The target is dynein light chain, from Bilateria.

Target sequence: MAAYNKAVIKSVDLSDVMQQDAVDVAKEAVSRNVIERDIATYIKAEFDLKYSHTWHCVAGQNHGNYFTYEARHFIHFMLGHLSLLLFKAG

Starting binder sequence: SEDELSEEDRELVLSFLRGMVEAAESPREMESVLEMLRSVIEEASQGDSPEYREYKRRLEELYREAERRKAAQ

Modelled complex:
Amino acid sequence: MAAYNKAVIKSVDLSDVMQQDAVDVAKEAVSRNVIERDIATYIKAEFDLKYSHTWHCVAGQNHGNYFTYEARHFIHFMLGHLSLLLFKAG
Amino acid sequence: SEDELSEEDRELVLSFLRGMVEAAESPREMESVLEMLRSVIEEASQGDSPEYREYKRRLEELYREAERRKAAQ
Repeated sequence: MAAYNKAVIKSVDLSDVMQQDAVDVAKEAVSRNVIERDIATYIKAEFDLKYSHTWHCVAGQNHGNYFTYEARHFIHFMLGHLSLLLFKAG
Repeated sequence: SEDELSEEDRELVLSFLRGMVEAAESPREMESVLEMLRSVIEEASQGDSPEYREYKRRLEELYREAERRKAAQ
């Protein structure tokens, strides 16, 4: 759990408030869940509730990637070794 | 129809997953990527459009590539 303290934003197209929320919600998700699928489900559920449907979250363990994304309403970030993609569908 | 992912959103997911396949450094990391791919493929199977069938095909191709890389590690 301590390994998930540090957030590194890789690429983002969200407001500053939503960007901070994504990081904060991800930290909470990791504190409550161990399995990546459960972490992703938690984050999606919180964003659907707070910002309205429909959000998608994909999570996996990786040392990171270097691809650039050109999309709207998304954030790609690392929390420790966990790589997260969160975006709004549509 | 449901809120199927747009072409742009499908490309975003594919790019993310491709990056994870390329960055995985161990069979354990690759197994995590394979689990992600299985979940995304299951979700993609909910769509019926020709675009979603092609999306699923691309995800399955990436899954096979990840399996090959895992076997080579």

All structures and effects described here are computational predictions for the binding interface, not measurements.

## Step 1: D9E, E29Q, M36Q

In the starting binder, Asp9 touches target Phe87 and hydrogen-bonds to the Gly90 backbone, Glu29 hydrogen-bonds to target His63, and Met36 lies against target Val58, Ala59 and Gly60.

The three substitutions give a large predicted gain, and this design becomes the parent. The binder shifts, with Glu9 keeping the old contacts and Gln29 only grazing target Gln61. Gln36 stays against Val58 and adds a hydrogen bond to the Ala59 backbone. An amide may suit this exposed stretch of strand, though its share of the gain is not isolated.

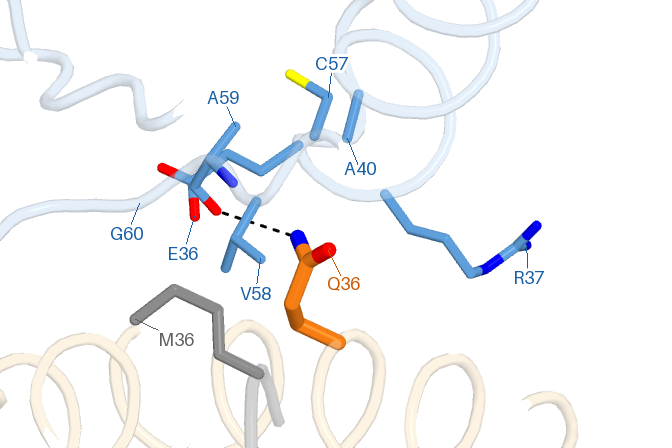
M36Q near target Val58, Ala59 and Gly60, with the old side chain gray, the new one orange and target residues blue. These views use one predicted model apiece and draw its polar contacts as dashes; the discussion ignores those that don't recur across predictions.

## Step 2: E9Q, A23G

The parent's Glu9 meets target Phe87 and the Gly90 backbone, while Ala23 rests against target Asn62 and His63.

The predicted effect is negative. Gln9 hydrogen-bonds to the target's Lys88 backbone instead, and Gly23 hardly reaches His63. Glycine removes a contacting methyl group and tends to loosen helices, either of which could contribute.

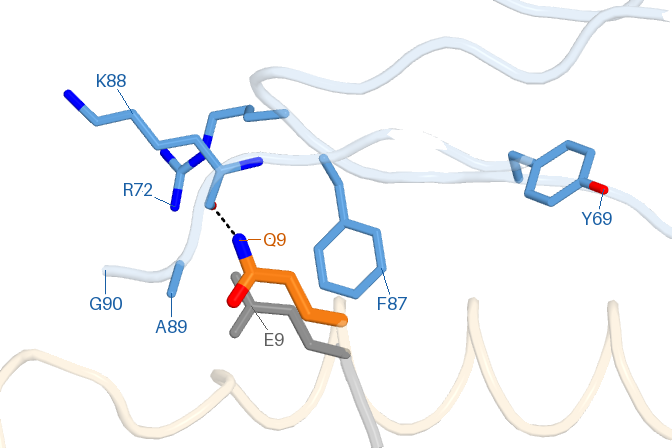
E9Q beside target Phe87, Lys88 and Gly90.

## Step 3: E2M, F16I

Binder Glu2 only brushes target Ala89. Phe16 sits among target Val58, Phe67, His76, Ser83, Leu84 and Leu85.

This variant is a much poorer predicted binder, with no reliable placement on the target. The likelier cause is F16I, since a short, branched side chain would struggle to fill the ring's space.

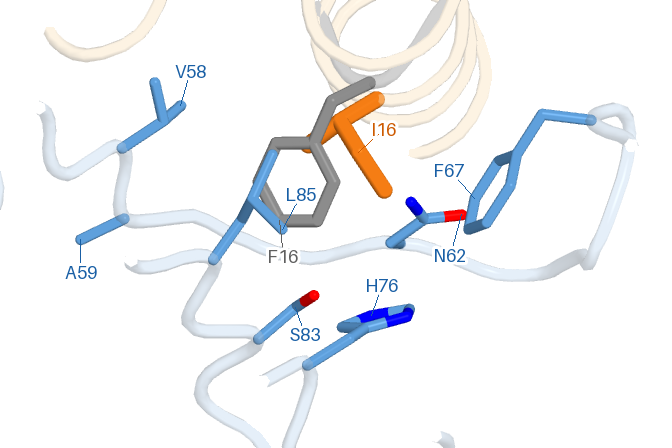
F16I among target Val58, Phe67, His76, Ser83 and Leu85.

## Step 4: L5T, E22D, A23V

Leu5, in the binder's opening loop, touches target His56 and Phe87. Glu22 has no lasting contact, and Ala23 meets target Asn62 and His63.

The result is a predicted loss. Thr5 touches Phe87 and Ala89 but leaves His56, Val23 keeps only His63, and Asp22 finds no partner. Reduced nonpolar coverage may matter, as may the weaker helix preference of valine and aspartate.

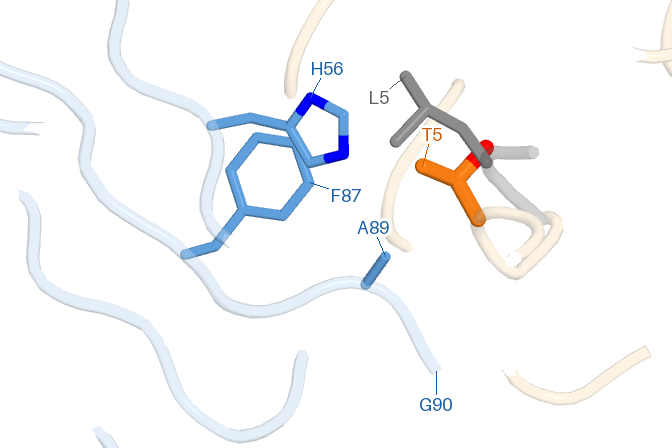
L5T near target His56, Phe87 and Ala89.

## Step 5: E22A, S39D

Binder Glu22 makes no consistent target contact, while Ser39, on the second helix, lies against target Arg37.

The pair makes a better predicted binder and is carried forward as the parent. Asp39 forms a salt bridge with Arg37, and this charge pairing is the most direct explanation. Ala22 stays clear of the target but could help by steadying the first helix.

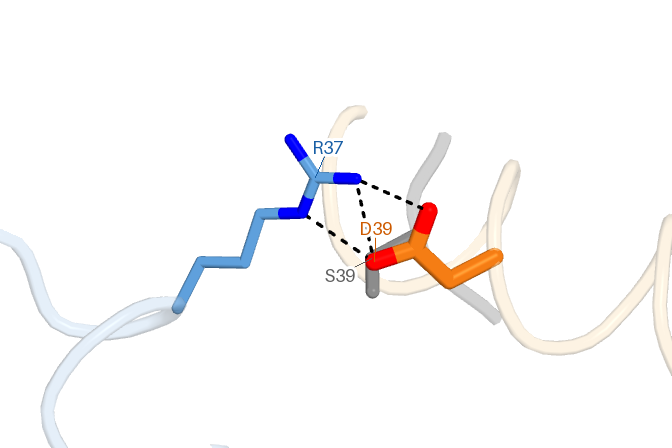
S39D beside target Arg37.

## Step 6: D3I, M20Q

The parent's Asp3 has no regular partner. Met20, on the first helix, contacts target Val58, Ala59 and Asn62.

A large predicted loss follows. The binder shifts, Ile3 skims target Thr54, and Gln20 touches only target Gly60. Binder Phe16 also loses its backbone hydrogen bond to Asn62. A polar amide probably covers Val58 less well than methionine does.

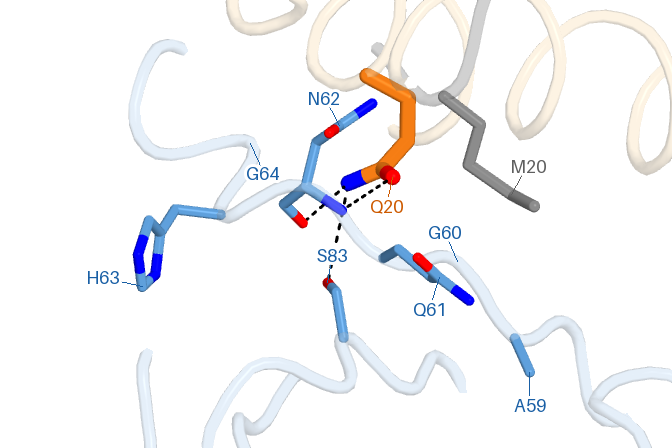
M20Q near target Ala59, Gly60 and Asn62.

## Step 7: S15G, M20Q

Binder Ser15 touches target Phe67, and Met20 again starts against target Val58, Ala59 and Asn62.

The predicted effect is strongly negative. Gly15 only grazes target Tyr69. Gln20 hydrogen-bonds to the backbone of target Gln61 and Asn62, yet it leaves Val58, and binder Phe16 again loses its bond to Asn62. Two losses sharing M20Q suggest that added hydrogen bonds cannot replace methionine's fit here.

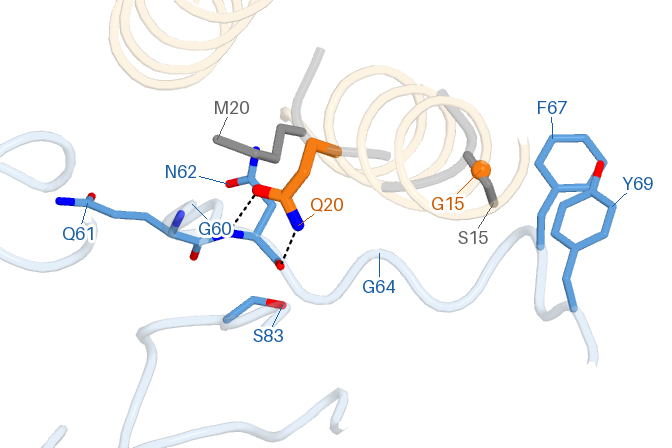
M20Q and S15G with target Gly60, Gln61, Asn62, Phe67 and Tyr69.

## Step 8: F16V, L17Y, A23I

The parent's Phe16 contacts target Val58, Asn62, Phe67 and Ser83 through Leu85. Leu17 brushes Val58, and Ala23 sits against target Gln61 through His63.

This design is a poorer predicted binder, and it settles in a different position. Val16 reaches just Val58, Leu85 and Phe87 of the target, Tyr17 leans on Val58, and Ile23 moves to target Tyr66. Binder Leu5 loses His56 and Phe87. As in step 3, a smaller residue 16 seems a poor replacement for the ring.

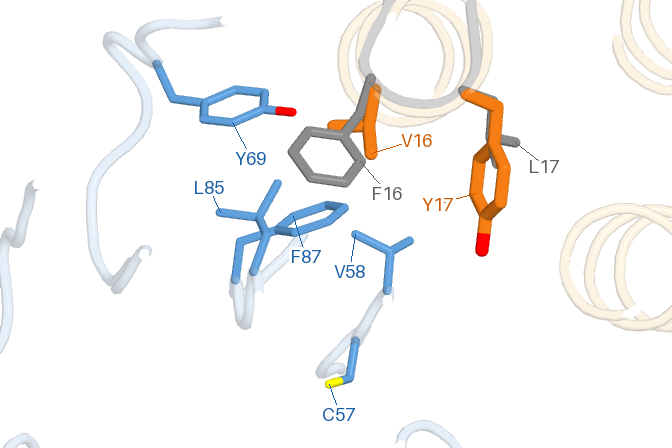
F16V and L17Y near target Val58, Leu85 and Phe87, with the old binder laid onto the new pose.

## Step 9: A22Q, Q36E

Binder Ala22 has no persistent contact. Binder Gln36 touches target Arg37 and hydrogen-bonds to the Ala59 backbone.

The predicted loss is large. The binder moves, and Gln22 remains unpartnered. Its new Glu36 touches Val58 and Ala59 without the hydrogen bond. A carboxylate cannot donate to a backbone carbonyl as an amide can, and the target's own Glu36 nearby may repel it.

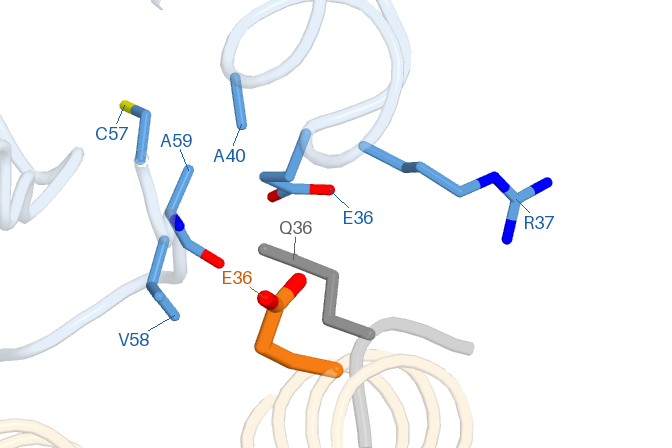
Q36E near target Glu36, Arg37, Val58 and Ala59.

## Step 10: V13F, S15G

In the parent, Val13 touches only target Phe87, and Ser15 touches target Phe67.

The variant is a much better predicted binder and takes over as the parent. Phe13 spans target His56, Val58 and Phe87, while Gly15 makes no lasting contact. The ring probably drives the gain by covering surface that valine cannot reach, although V13F is not tested alone.

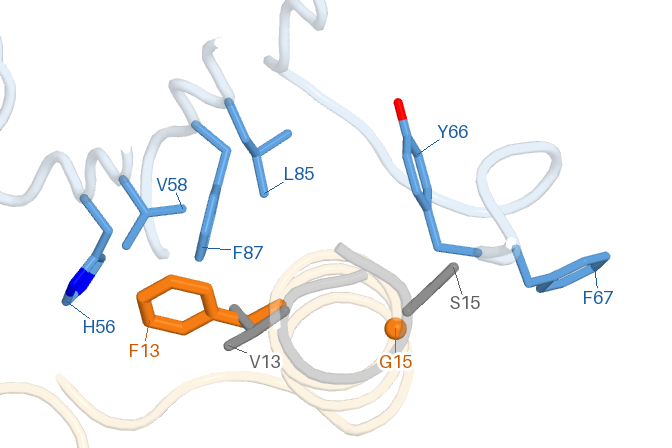
V13F and S15G with target His56, Val58, Phe67 and Phe87.

## Step 11: E8F, E9T, M20W

Binder Glu8 lies against the like-charged target Glu70. Glu9 contacts target Phe87, Ala89 and the Gly90 backbone, and Met20 touches target Val58.

Together these bring a large predicted loss, leaving no trustworthy model of the complex. Tryptophan may be too bulky at position 20, or threonine too short to reach Gly90. Any benefit from removing the charge at position 8 is hidden.

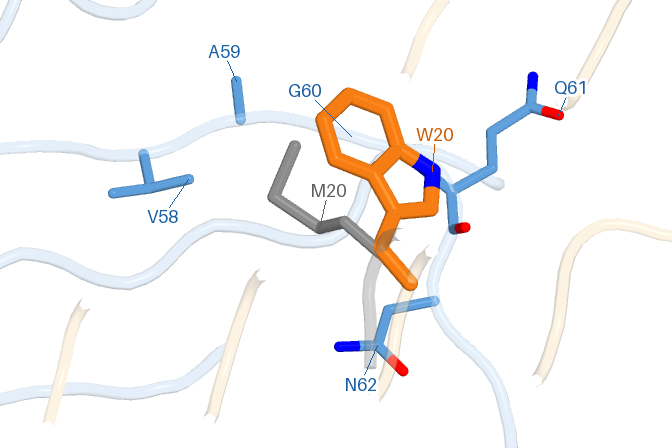
M20W beside target Val58 through Asn62.

## Step 12: D3N, G15F, F16Y

The parent's Asp3 skims target Thr54 and Ala89, and Gly15 has no stable contact. Phe16 is surrounded by target Val58, Asn62, Tyr66, His76 and Ser83 through Leu85.

The effect on predicted binding is sharply negative. Asn3 changes little, Phe15 takes over the Tyr66 contact, and Tyr16 hydrogen-bonds to Ser83 and the Leu84 backbone. The contacts do not explain the loss, though burying a hydroxyl could cost more than its bonds return.

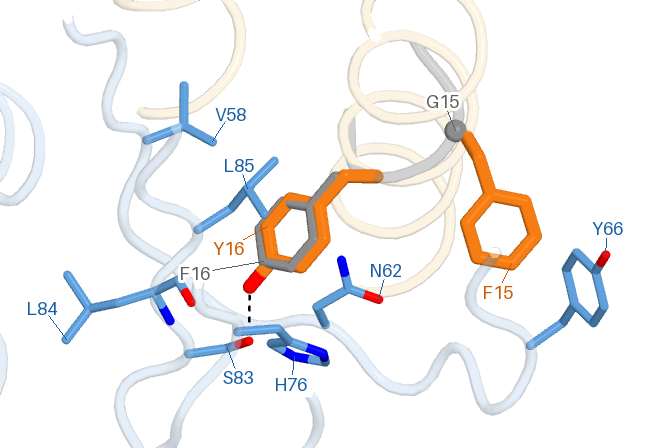
F16Y and G15F with target Tyr66, His76, Ser83 and Leu84.

## Step 13: L12R, G19I

Binder Leu12 nestles among target Tyr66, Thr68, Ala71, Phe74, Leu85 and Phe87. Gly19 lightly touches target Gln61 and Asn62.

A far poorer predicted binder results, with no dependable pose. Arginine would put a charge into a largely hydrophobic pocket, and isoleucine may crowd the target loop beside position 19.

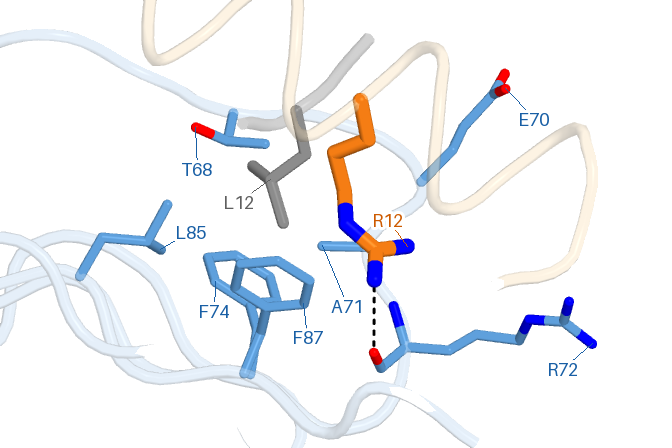
L12R among target Thr68, Ala71, Phe74, Leu85 and Phe87.

## Step 14: G19T, A23H, S32N

The parent's Gly19 and Ala23 face the target's Gln61 to His63 loop, and Ser32 hydrogen-bonds to target Glu36.

The outcome is a large predicted loss. Even so, Thr19 touches Asn62, His23 hydrogen-bonds to the His63 backbone, and Asn32 keeps its Glu36 bond while adding bonds to the backbone of target Arg37 and Ala59. These contacts leave the loss unexplained, although larger side chains may fit the site only with strain.

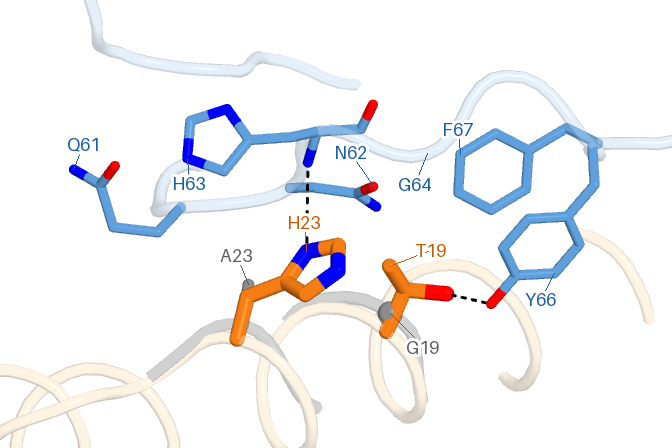
A23H and G19T against target Gln61, Asn62 and His63.

## Step 15: L5Y, Q36L

Binder Leu5 contacts target His56, Phe87 and Ala89. Binder Gln36 touches target Arg37 and Val58 and hydrogen-bonds to the Ala59 backbone.

The predicted effect is heavily negative, and the binder cannot be placed with confidence. Leucine has no side-chain group to make the Ala59 bond, and tyrosine may be too large at position 5.

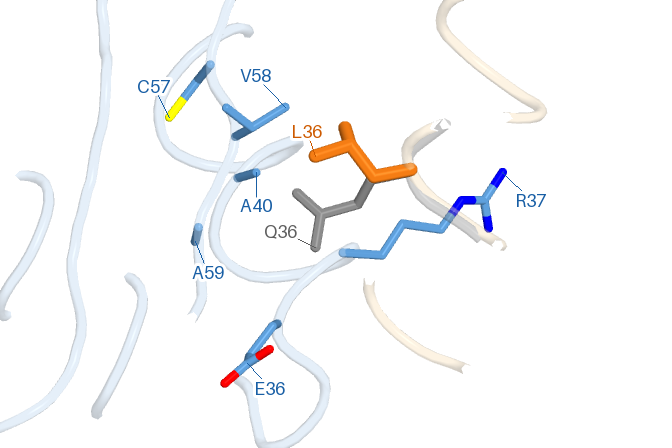
Q36L near target Arg37, Val58 and Ala59, with the variant laid onto the earlier design's pose.

## Step 16: F13Y, Q29T, S32V

The parent's Phe13 covers target His56, Val58 and Phe87. Gln29 grazes target Gln61, and Ser32 hydrogen-bonds to target Glu36.

This is a much poorer predicted binder. Tyr13 keeps the same neighbors, Thr29 loses touch, and Val32 meets Glu36 without a hydrogen bond. Placing a nonpolar group against that carboxylate may be costly, as may the added hydroxyl at position 13.

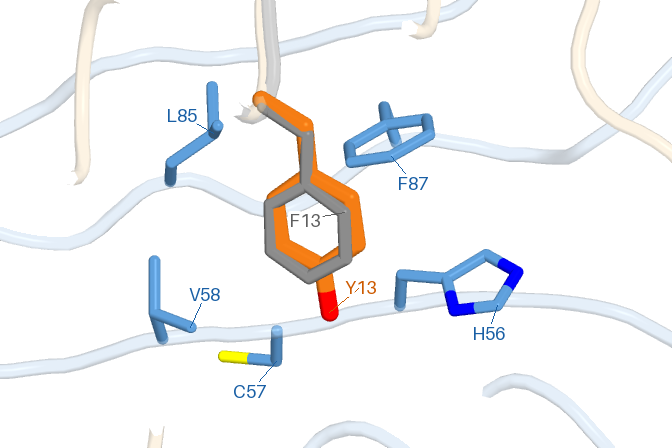
F13Y against target His56, Val58 and Phe87.

## What the predictions favor

The best design comes from step 10 and carries D9E, V13F, S15G, E22A, E29Q, M36Q and S39D. It is a much better predicted binder than the start.

Final binder sequence: SEDELSEEERELFLGFLRGMVAAAESPRQMESVLEQLRDVIEEASQGDSPEYREYKRRLEELYREAERRKAAQ

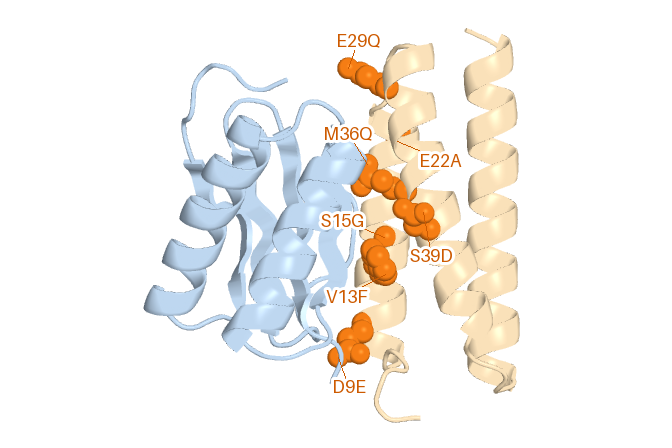
The final complex, with the target pale blue, the binder pale orange and side chains that differ from the start as orange spheres.

Every step combines substitutions, so preferences at single positions are inferences. The predictions favor a hydrophobic face on the binder's first helix: Leu12 in the pocket by target Phe74 and Leu85, Phe13 across His56, Val58 and Phe87, Phe16 between Val58 and Ser83 through Leu85, and Met20 on Val58. Binder Leu5 and Glu9 hold the end near target Phe87, and small Gly19 and Ala23 suit the target's Gln61 to His63 loop.

On the second helix, they favor matched polar groups: Ser32 for target Glu36, the Gln36 amide for the target's Ala59 backbone, and Asp39 for target Arg37.

The binder changes to avoid, judging by the predicted losses, are charge at 12, tyrosine at 13 or 16, smaller branched residues at 16, glutamine or tryptophan at 20, added bulk at 19 or 23, and glutamate or leucine at 36. Extra hydrogen bonds do not by themselves ensure a better predicted binder.